The target is the protein component of bacterial ribonuclease P, the enzyme that trims the 5′ ends of precursor tRNAs. The binding site spans a helix and the neighbouring strands and loops, with exposed hydrophobic side chains among many positive charges.

Target sequence: MPNPSGKTFGFSKRHRLSSKRTIDGLFRKGEFRSRGYLKFRYRSTEEGYTRVVISISKRAGNSPQRNRIKRLIRESLRLSGHLHHRSIDCGIFITRAPQKPPTLAEIQGYIAWFFSHLPDESSTSVE

The starting design, an 80-residue minibinder, meets this site with its second and third helices: GEEEARRVRRESRGFIAAFREILANAGSPTAQEDFVDLMEAHGEFRDRVRQGSEEAKAAYRAGRSEIYSLMTAIHGAVFQ

A model of the two together, with the target as the first chain:
């Protein structure tokens, strides 16, 4: 059972953004980025880690297909360590059906792009 | 200047009307994606205003609270 350090690249409950008030703030004041078929809305926080809400349009597939896409996004976040390297609230959206089934590699690439193009953490965001 | 501020006020009124339409049609099967797309377009508009004059920014702020109110209402109606 090796896990003496306590550090993991997990997508645990703490990384899930669920407060309506917090999500409202993200919708009102968040910045917007797009890459591939993923759309990102984010804002800086003082939490010390990243929280995520995922919303997949019903046009992207039936319930099992949408749940599969959510799993791929969570797996990409879990594998990458991004959730622990930045302190943001983030919404990840698909609003148009992808032309072919999404792959983990594609989603990993889009998410890596997003995190690498965030402003420097020392920067002050203006709303 | 004043021409820029007039364009910002006009565009803000357009966004208010578009957000109101989404709220009125919150039961639509496309409501969630329409809302996300409109928020993106509005963010692009805000980015242009940020690069503009103080008159443009004041014009944007004059319409901002209604847009925020609509976003909150749509969130409650569409993502439940």
């Amino acid at each position: 059972m090796p896990n003496p350090s306590g550090k993991t690249f997990g997508f645990s409950k703490r990384h899930r953004l669920s407060s309506k008030r917090t999500i409202d703030g993200l919708f009102r004041k968040g910045e917007f980025r797009s890459r591939g078929y993923l759309k990102f809305r984010y804002r800086s926080t003082e939490e010390g880690y990243t929280r995520v809400v995922i919303s997949i349009s019903k046009r992207a597939g039936n319930s099992p297909q949408r749940n599969r896409i959510k799993r791929l996004i969570r797996e990409s976040l879990r594998l990458s360590g991004h959730l622990h390297h930045r302190s943001i609230d983030c919404g990840i959206f698909i609003t148009r059906a992808p032309q072919k089934p999404p792959t983990l590699a594609e989603i990993q690439g889009y998410i890596a792009w997003f995190f690498s193009h965030l402003p420097d953490e020392s920067s002050t965001s203006v709303e | 200047g004043e021409e820029e501020a007039r364009r910002v006020r006009r565009e803000s009124r357009g966004f208010i009307a578009a957000f109101r339409e989404i709220l009125a049609n919150a039961g639509s099967p496309t409501a969630q994606e329409d809302f996300v797309d409109l928020m993106e377009a509005h963010g692009e508009f805000r980015d242009r205003v940020r690069q503009g004059s103080e008159e443009a920014k004041a014009a944007y702020r004059a319409g901002r609270s209604e847009i925020y109110s609509l976003m909150t209402a749509i969130h409650g109606a569409v993502f439940q």

All structures and changes in binding described here come from computation, not from experiment. Each variant is built on the best design so far and compared with it.

## V36S + D37Y

In the binder's second helix, V36 rests on the target's F93 and T95, while D37 forms salt bridges with target K39 and R96 and a hydrogen bond to T95. What does V36S + D37Y do?

Prediction: The variant binds much more weakly and has no reliable pose. Losing a hydrophobic contact, a charge partner or both could be responsible.

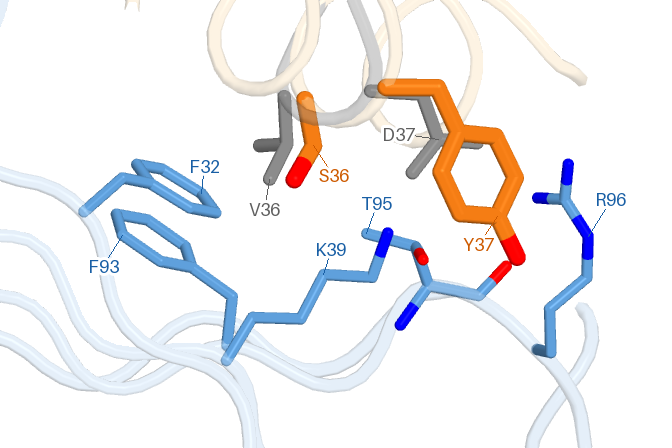
V36S + D37Y laid onto the earlier pose near target F32, K39, F93, T95 and R96, with old side chains gray, new ones orange and target residues blue. In every panel, a dashed line is a polar contact in that particular model; the discussion ignores those that don't recur across predictions.

## T30A + H75E

Binder T30 touches target R59. H75, in the third helix, lies against the target's K20, I23 and F27 and hydrogen-bonds to D24. How does T30A + H75E fare?

Prediction: It is a far poorer predicted binder, with no dependable placement. Glutamate may be unwelcome beside hydrophobic residues and an aspartate, though T30A could also contribute.

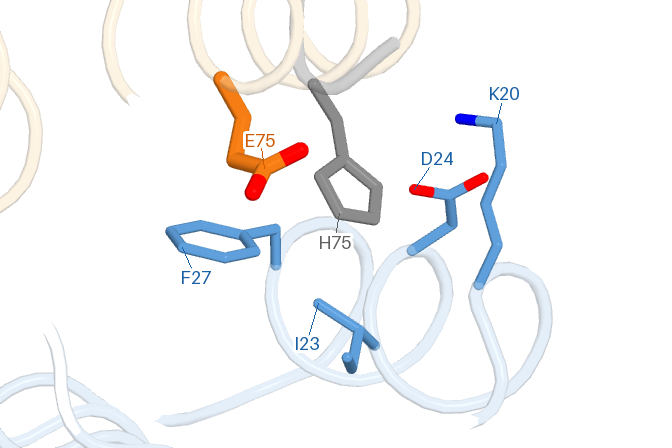
H75E with target K20, I23, D24 and F27.

## R50S + F79L

Binder R50 pairs with target E31 and hydrogen-bonds to the backbone of target V126, while binder F79 only grazes target S55. What follows from R50S + F79L?

Prediction: Binding is much weaker, and the pose is uncertain. Both side chains shrink, and their effects cannot be separated.

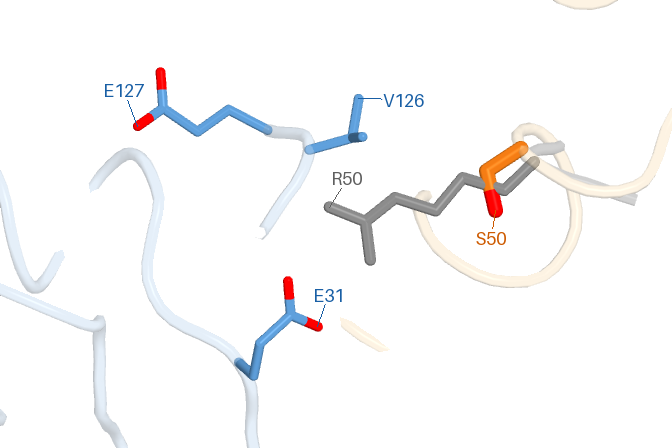
R50S laid onto the earlier pose near target E31, V126 and E127.

## T30R + H75F

T30R + H75F changes the binder's contact with target R59 and its histidine beside target K20, I23, D24 and F27. What is the effect?

Prediction: The pair is harmful, and no convincing pose emerges. The new arginine might repel target R59, but neither replacement is tested alone here.

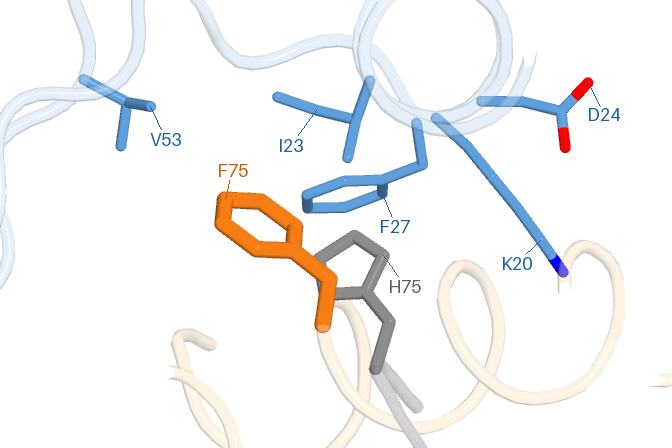
H75F with target K20, I23, D24, F27 and V53.

## D47Q + Y68L

Binder D47 sits near the like-charged target E31, and binder Y68 leans on target R28 and K29. Does D47Q + Y68L help or hurt?

Prediction: It hurts badly, leaving no trustworthy pose. Any relief of charge repulsion may be outweighed by losing tyrosine's broad ring.

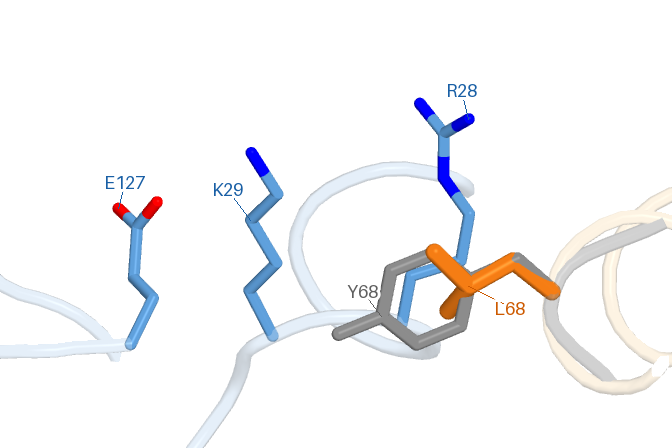
Y68L laid onto the earlier pose near target R28, K29 and E127.

## Q32S + E33W

Binder Q32 brushes target S55. Its neighbour E33 forms salt bridges with target R59 and R96, hydrogen-bonds to S57 and touches T95. What happens with Q32S + E33W?

Prediction: The variant binds more weakly, and the binder shifts position. S32 hydrogen-bonds to target S57 and the T95 backbone, and W33 lies against target R96. These gains apparently do not repay the lost salt bridges, which include one between binder D37 and target K39.

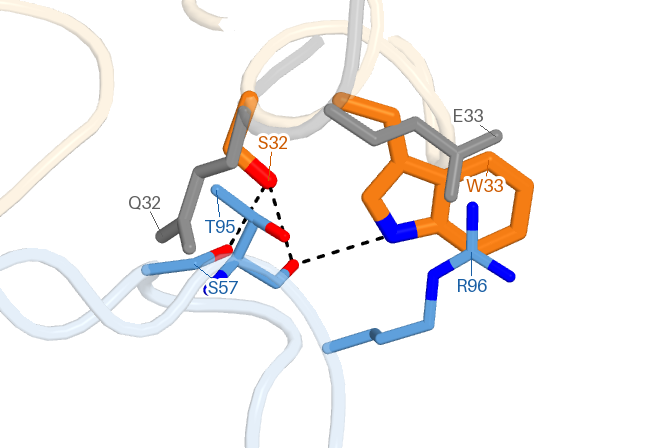
Q32S + E33W near target S57, T95 and R96, with the old binder laid onto the new pose.

## E33V

What if E33V alone replaces the binder glutamate that bridges target R59 and R96?

Prediction: Binding weakens sharply, with no reliable pose. Like tryptophan, valine offers the two arginines no counter-charge, which suggests that this position needs an acid.

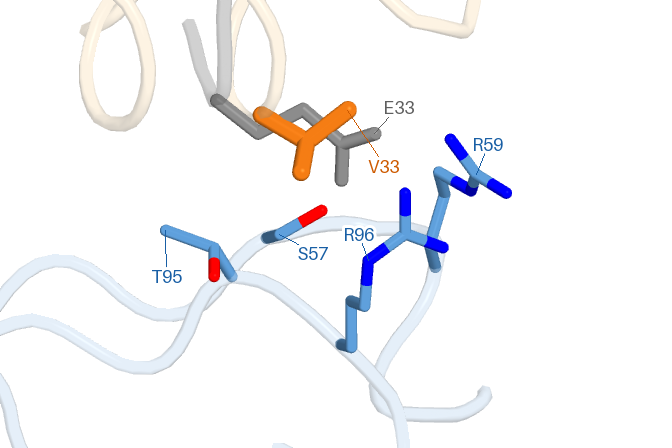
E33V with target S57, R59, T95 and R96.

## G76F

Binder G76, in the third helix, makes only glancing contact with target K20. How does G76F change things?

Prediction: This is a much poorer predicted binder, and its placement is uncertain. The ring may be hard to accommodate in this design, but the contacts do not establish why.

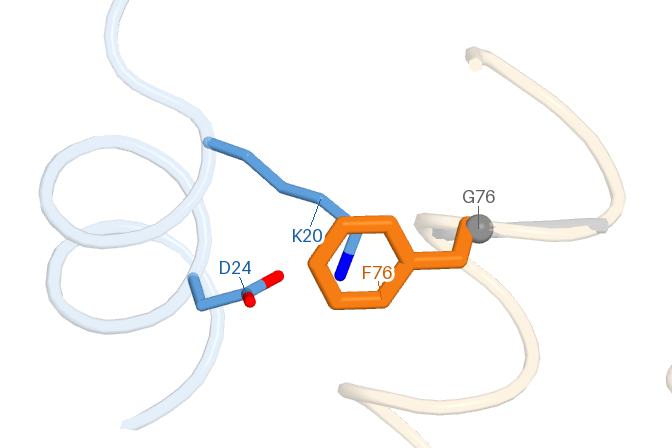
G76F laid onto the earlier pose near target K20 and D24.

## A26S

A26 lies in a binder loop and has no lasting contact with the target. Does A26S matter?

Prediction: The replacement is harmful, and no dependable pose is found. The interface contacts offer no explanation.

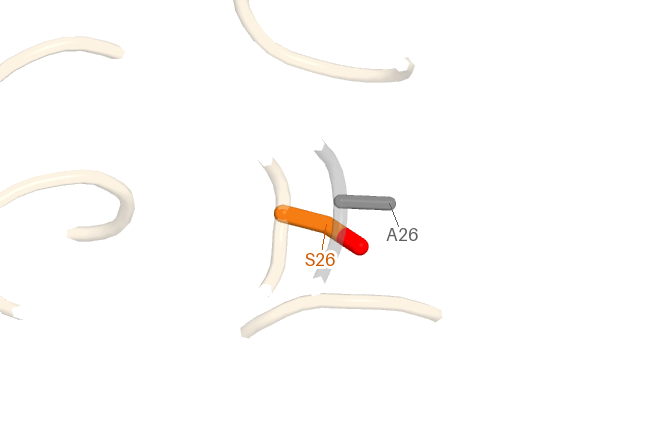
A26S, with no target residue close enough to be drawn.

## G43S + S65D

Neither G43 in the binder's second helix nor S65 in its third touches the target consistently. What does G43S + S65D bring?

Prediction: The variant binds much more tightly and becomes the best design so far. S43 nestles against target F32, and D65 forms a salt bridge with target R28. Elsewhere, binder Q32 engages target S57 and K58, while binder D37 lets go of target K39 and T95. Serine may fill a small gap and steady the helix better than glycine.

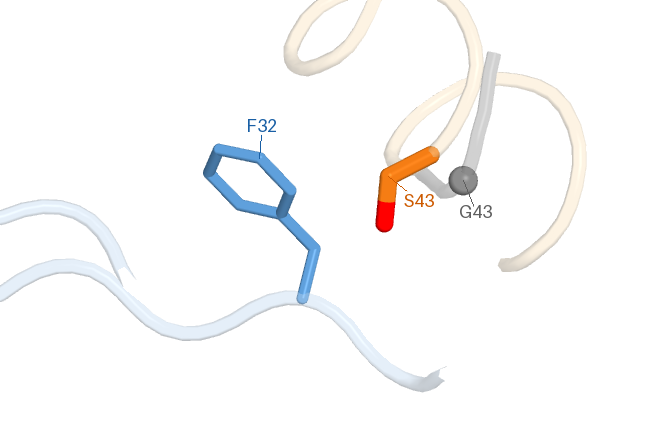
G43S with target F32.

## E40F

Binder E40 lies on target F32 and forms a salt bridge with target K39. How does E40F compare?

Prediction: It is a poorer predicted binder. The ring reaches the target's F32, K39, F40 and F93, but the salt bridge is gone and some neighbouring contacts slip. Charge pairing seems to be worth more here than extra hydrophobic surface.

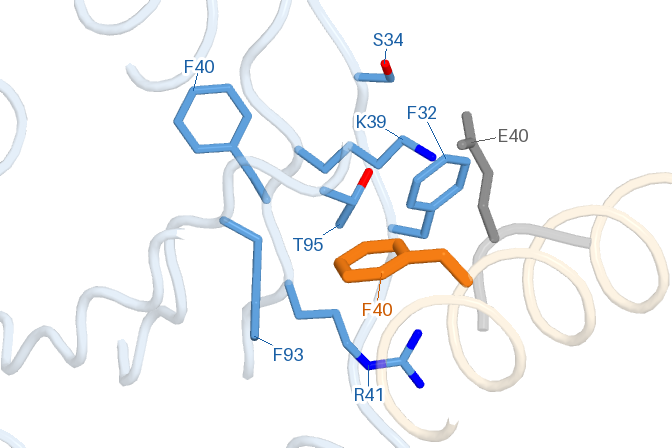
E40F with target F32, S34, K39, F40, R41, F93 and T95.

## D65A

Binder D65 pairs with target R28. What does D65A do?

Prediction: The replacement is harmless, leaving binding about the same, and D65 is kept. Alanine makes no steady target contact, while binder D37 regains target K39 and T95. The bridge to R28 looks dispensable, pointing to G43S as the main source of the earlier gain.

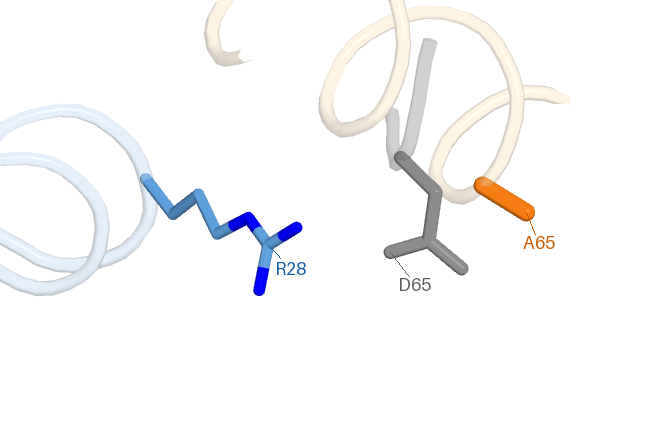
D65A with target R28.

## D37G + D65P

Binder D37 now pairs with target R96, and D65 with target R28. What comes of D37G + D65P?

Prediction: Binding is far weaker, with no convincing pose. Since alanine is tolerated at 65, likelier causes are the loss of D37's charge or the tendency of glycine and proline to disrupt helices.

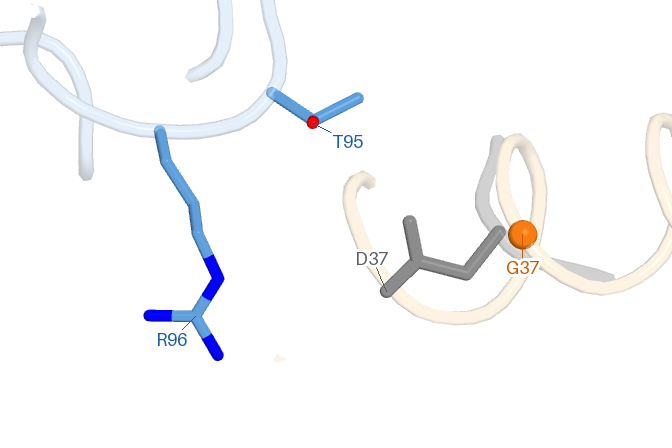
D37G with target T95 and R96.

## R46S + M71Y

Binder R46 hydrogen-bonds to the backbone of target G30 and pairs with E31, despite lying near the target's positive R41. Binder M71 rests on target F27. How does R46S + M71Y perform?

Prediction: The combination is very harmful, and the pose is unreliable. Serine is probably too short for arginine's partners, and tyrosine may crowd F27.

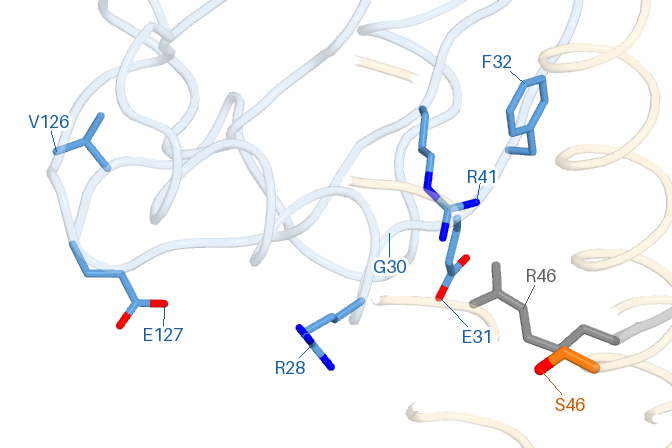
R46S with target R28, G30, E31, F32 and R41.

## M39V

Binder M39 sits among three target phenylalanines, F27, F32 and F93. What is the effect of M39V?

Prediction: The variant binds more weakly. Valine keeps target F27 and F32 and touches R41, but no longer reaches F93. A long, flexible side chain seems to fill this hollow better than a short, branched one.

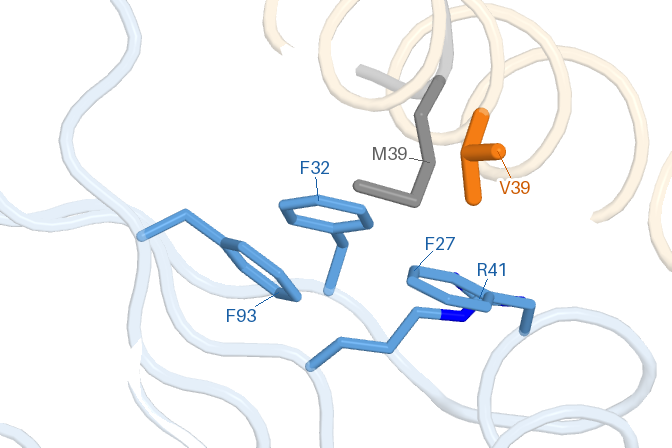
M39V with target F27, F32, R41 and F93.

## R46T

What happens when R46T alone replaces the binder arginine that holds target G30 and E31?

Prediction: A poorer binder results. Threonine has no steady target contact, and binder R50 also loses its bridge to target E31. Arginine's reach and charge probably help hold this edge of the interface.

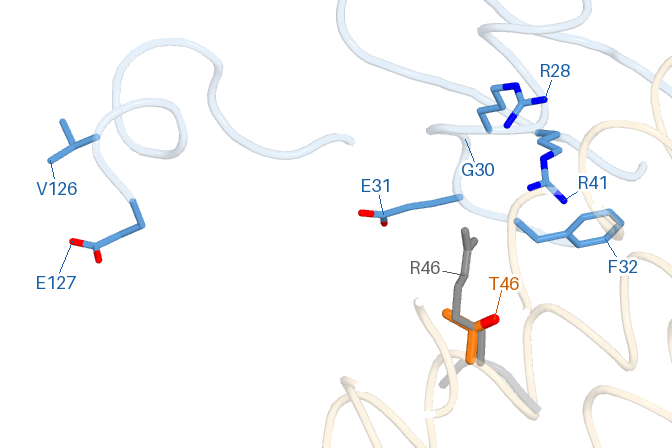
R46T with target R28, G30, E31, F32 and R41.

## Y68H

Binder Y68 now covers target F27 and R28. How does Y68H fare?

Prediction: Binding weakens. Histidine still touches target R28 and adds a hydrogen bond to its backbone, but loses F27. Together with the earlier leucine variant, this suggests a preference for a large aromatic ring.

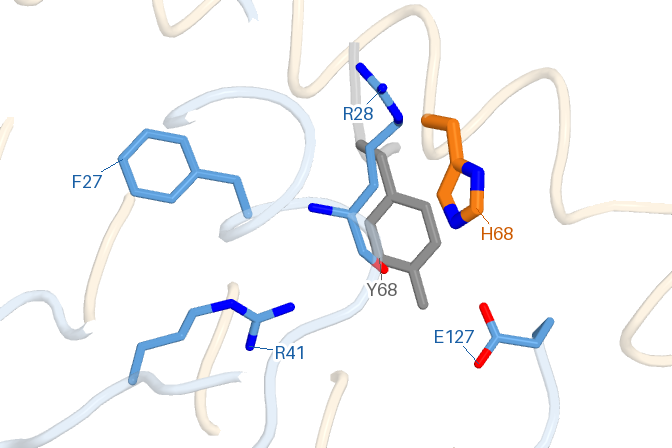
Y68H with target F27, R28, R41 and E127.

## R50Y + G76F

Binder R50 now forms salt bridges with target E31 and E127, while binder G76 has no consistent contact. What does R50Y + G76F do?

Prediction: The variant binds more tightly and takes over as the best design so far. Y50 trades its salt bridges for a hydrogen bond to the backbone of target E127. F76 settles against target K20 and I23, and binder F79 gains contact with target F93.

The added packing may explain the gain, but neither replacement can claim it alone. G76F by itself is very harmful in the starting design, so its effect appears to depend on the surrounding sequence.

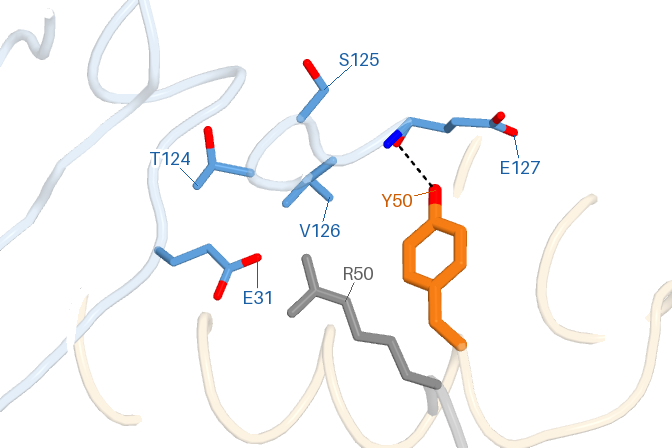
R50Y with target E31, T124, S125, V126 and E127.

## H75F

Binder H75 now lies against target I23 and F27. What does H75F do here?

Prediction: It is helpful, and this variant becomes the best design so far. F75 keeps both contacts and also reaches target F93, so a nonpolar ring seems to suit the patch better than histidine. The earlier loss with T30R + H75F may reflect T30R or the different background.

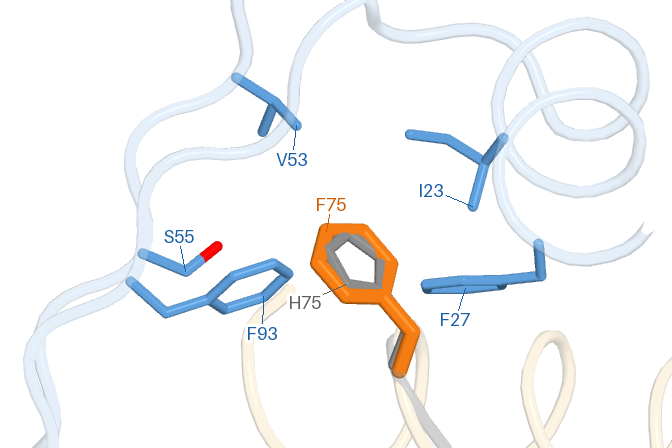
H75F with target I23, F27, V53, S55 and F93.

## What this target wants

The best design overall carries G43S + R50Y + S65D + H75F + G76F. It is a much better predicted binder than the start, with a confidently modelled interface.

Final sequence: GEEEARRVRRESRGFIAAFREILANAGSPTAQEDFVDLMEAHSEFRDRVYQGSEEAKAAYRAGRDEIYSLMTAIFFAVFQ

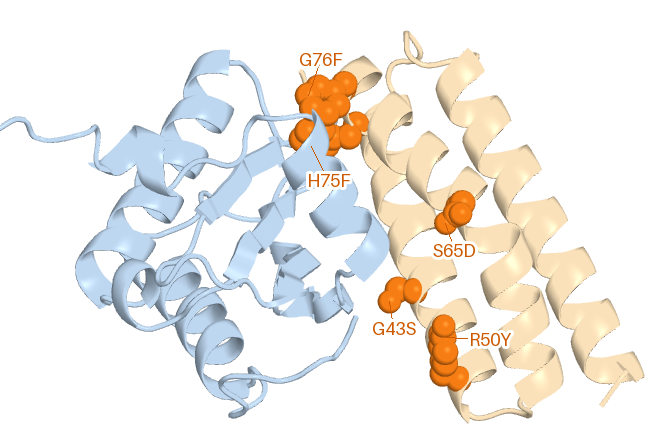
The final complex, with the target pale blue, the binder pale orange and the side chains that differ from the start shown as orange spheres.

The predictions favor a hydrophobic centre over the target's I23, F27, F32 and F93. On the binder, that means a long side chain at M39, large rings at Y68 and F75, and a small serine at 43 against target F32. Binder F35, V36, M71 and F79 add to this packing, though their individual worth is untested. F76 extends it toward target K20, but is favored only in the later design, alongside Y50.

Around that centre, the predictions favor matching charges: binder E33 facing target R59 and R96, E40 facing target K39, and R46 reaching target G30 and E31. Binder D37 is probably worth keeping for target R96, whereas the acid at 65 appears optional.

They disfavor swapping the acids at binder positions 33 and 40 for hydrophobic groups and shortening the side chains at 39, 46 or 68. Glutamate at 75, and new glycines or prolines in the contacting helices, also look risky, although each appears only in a paired replacement.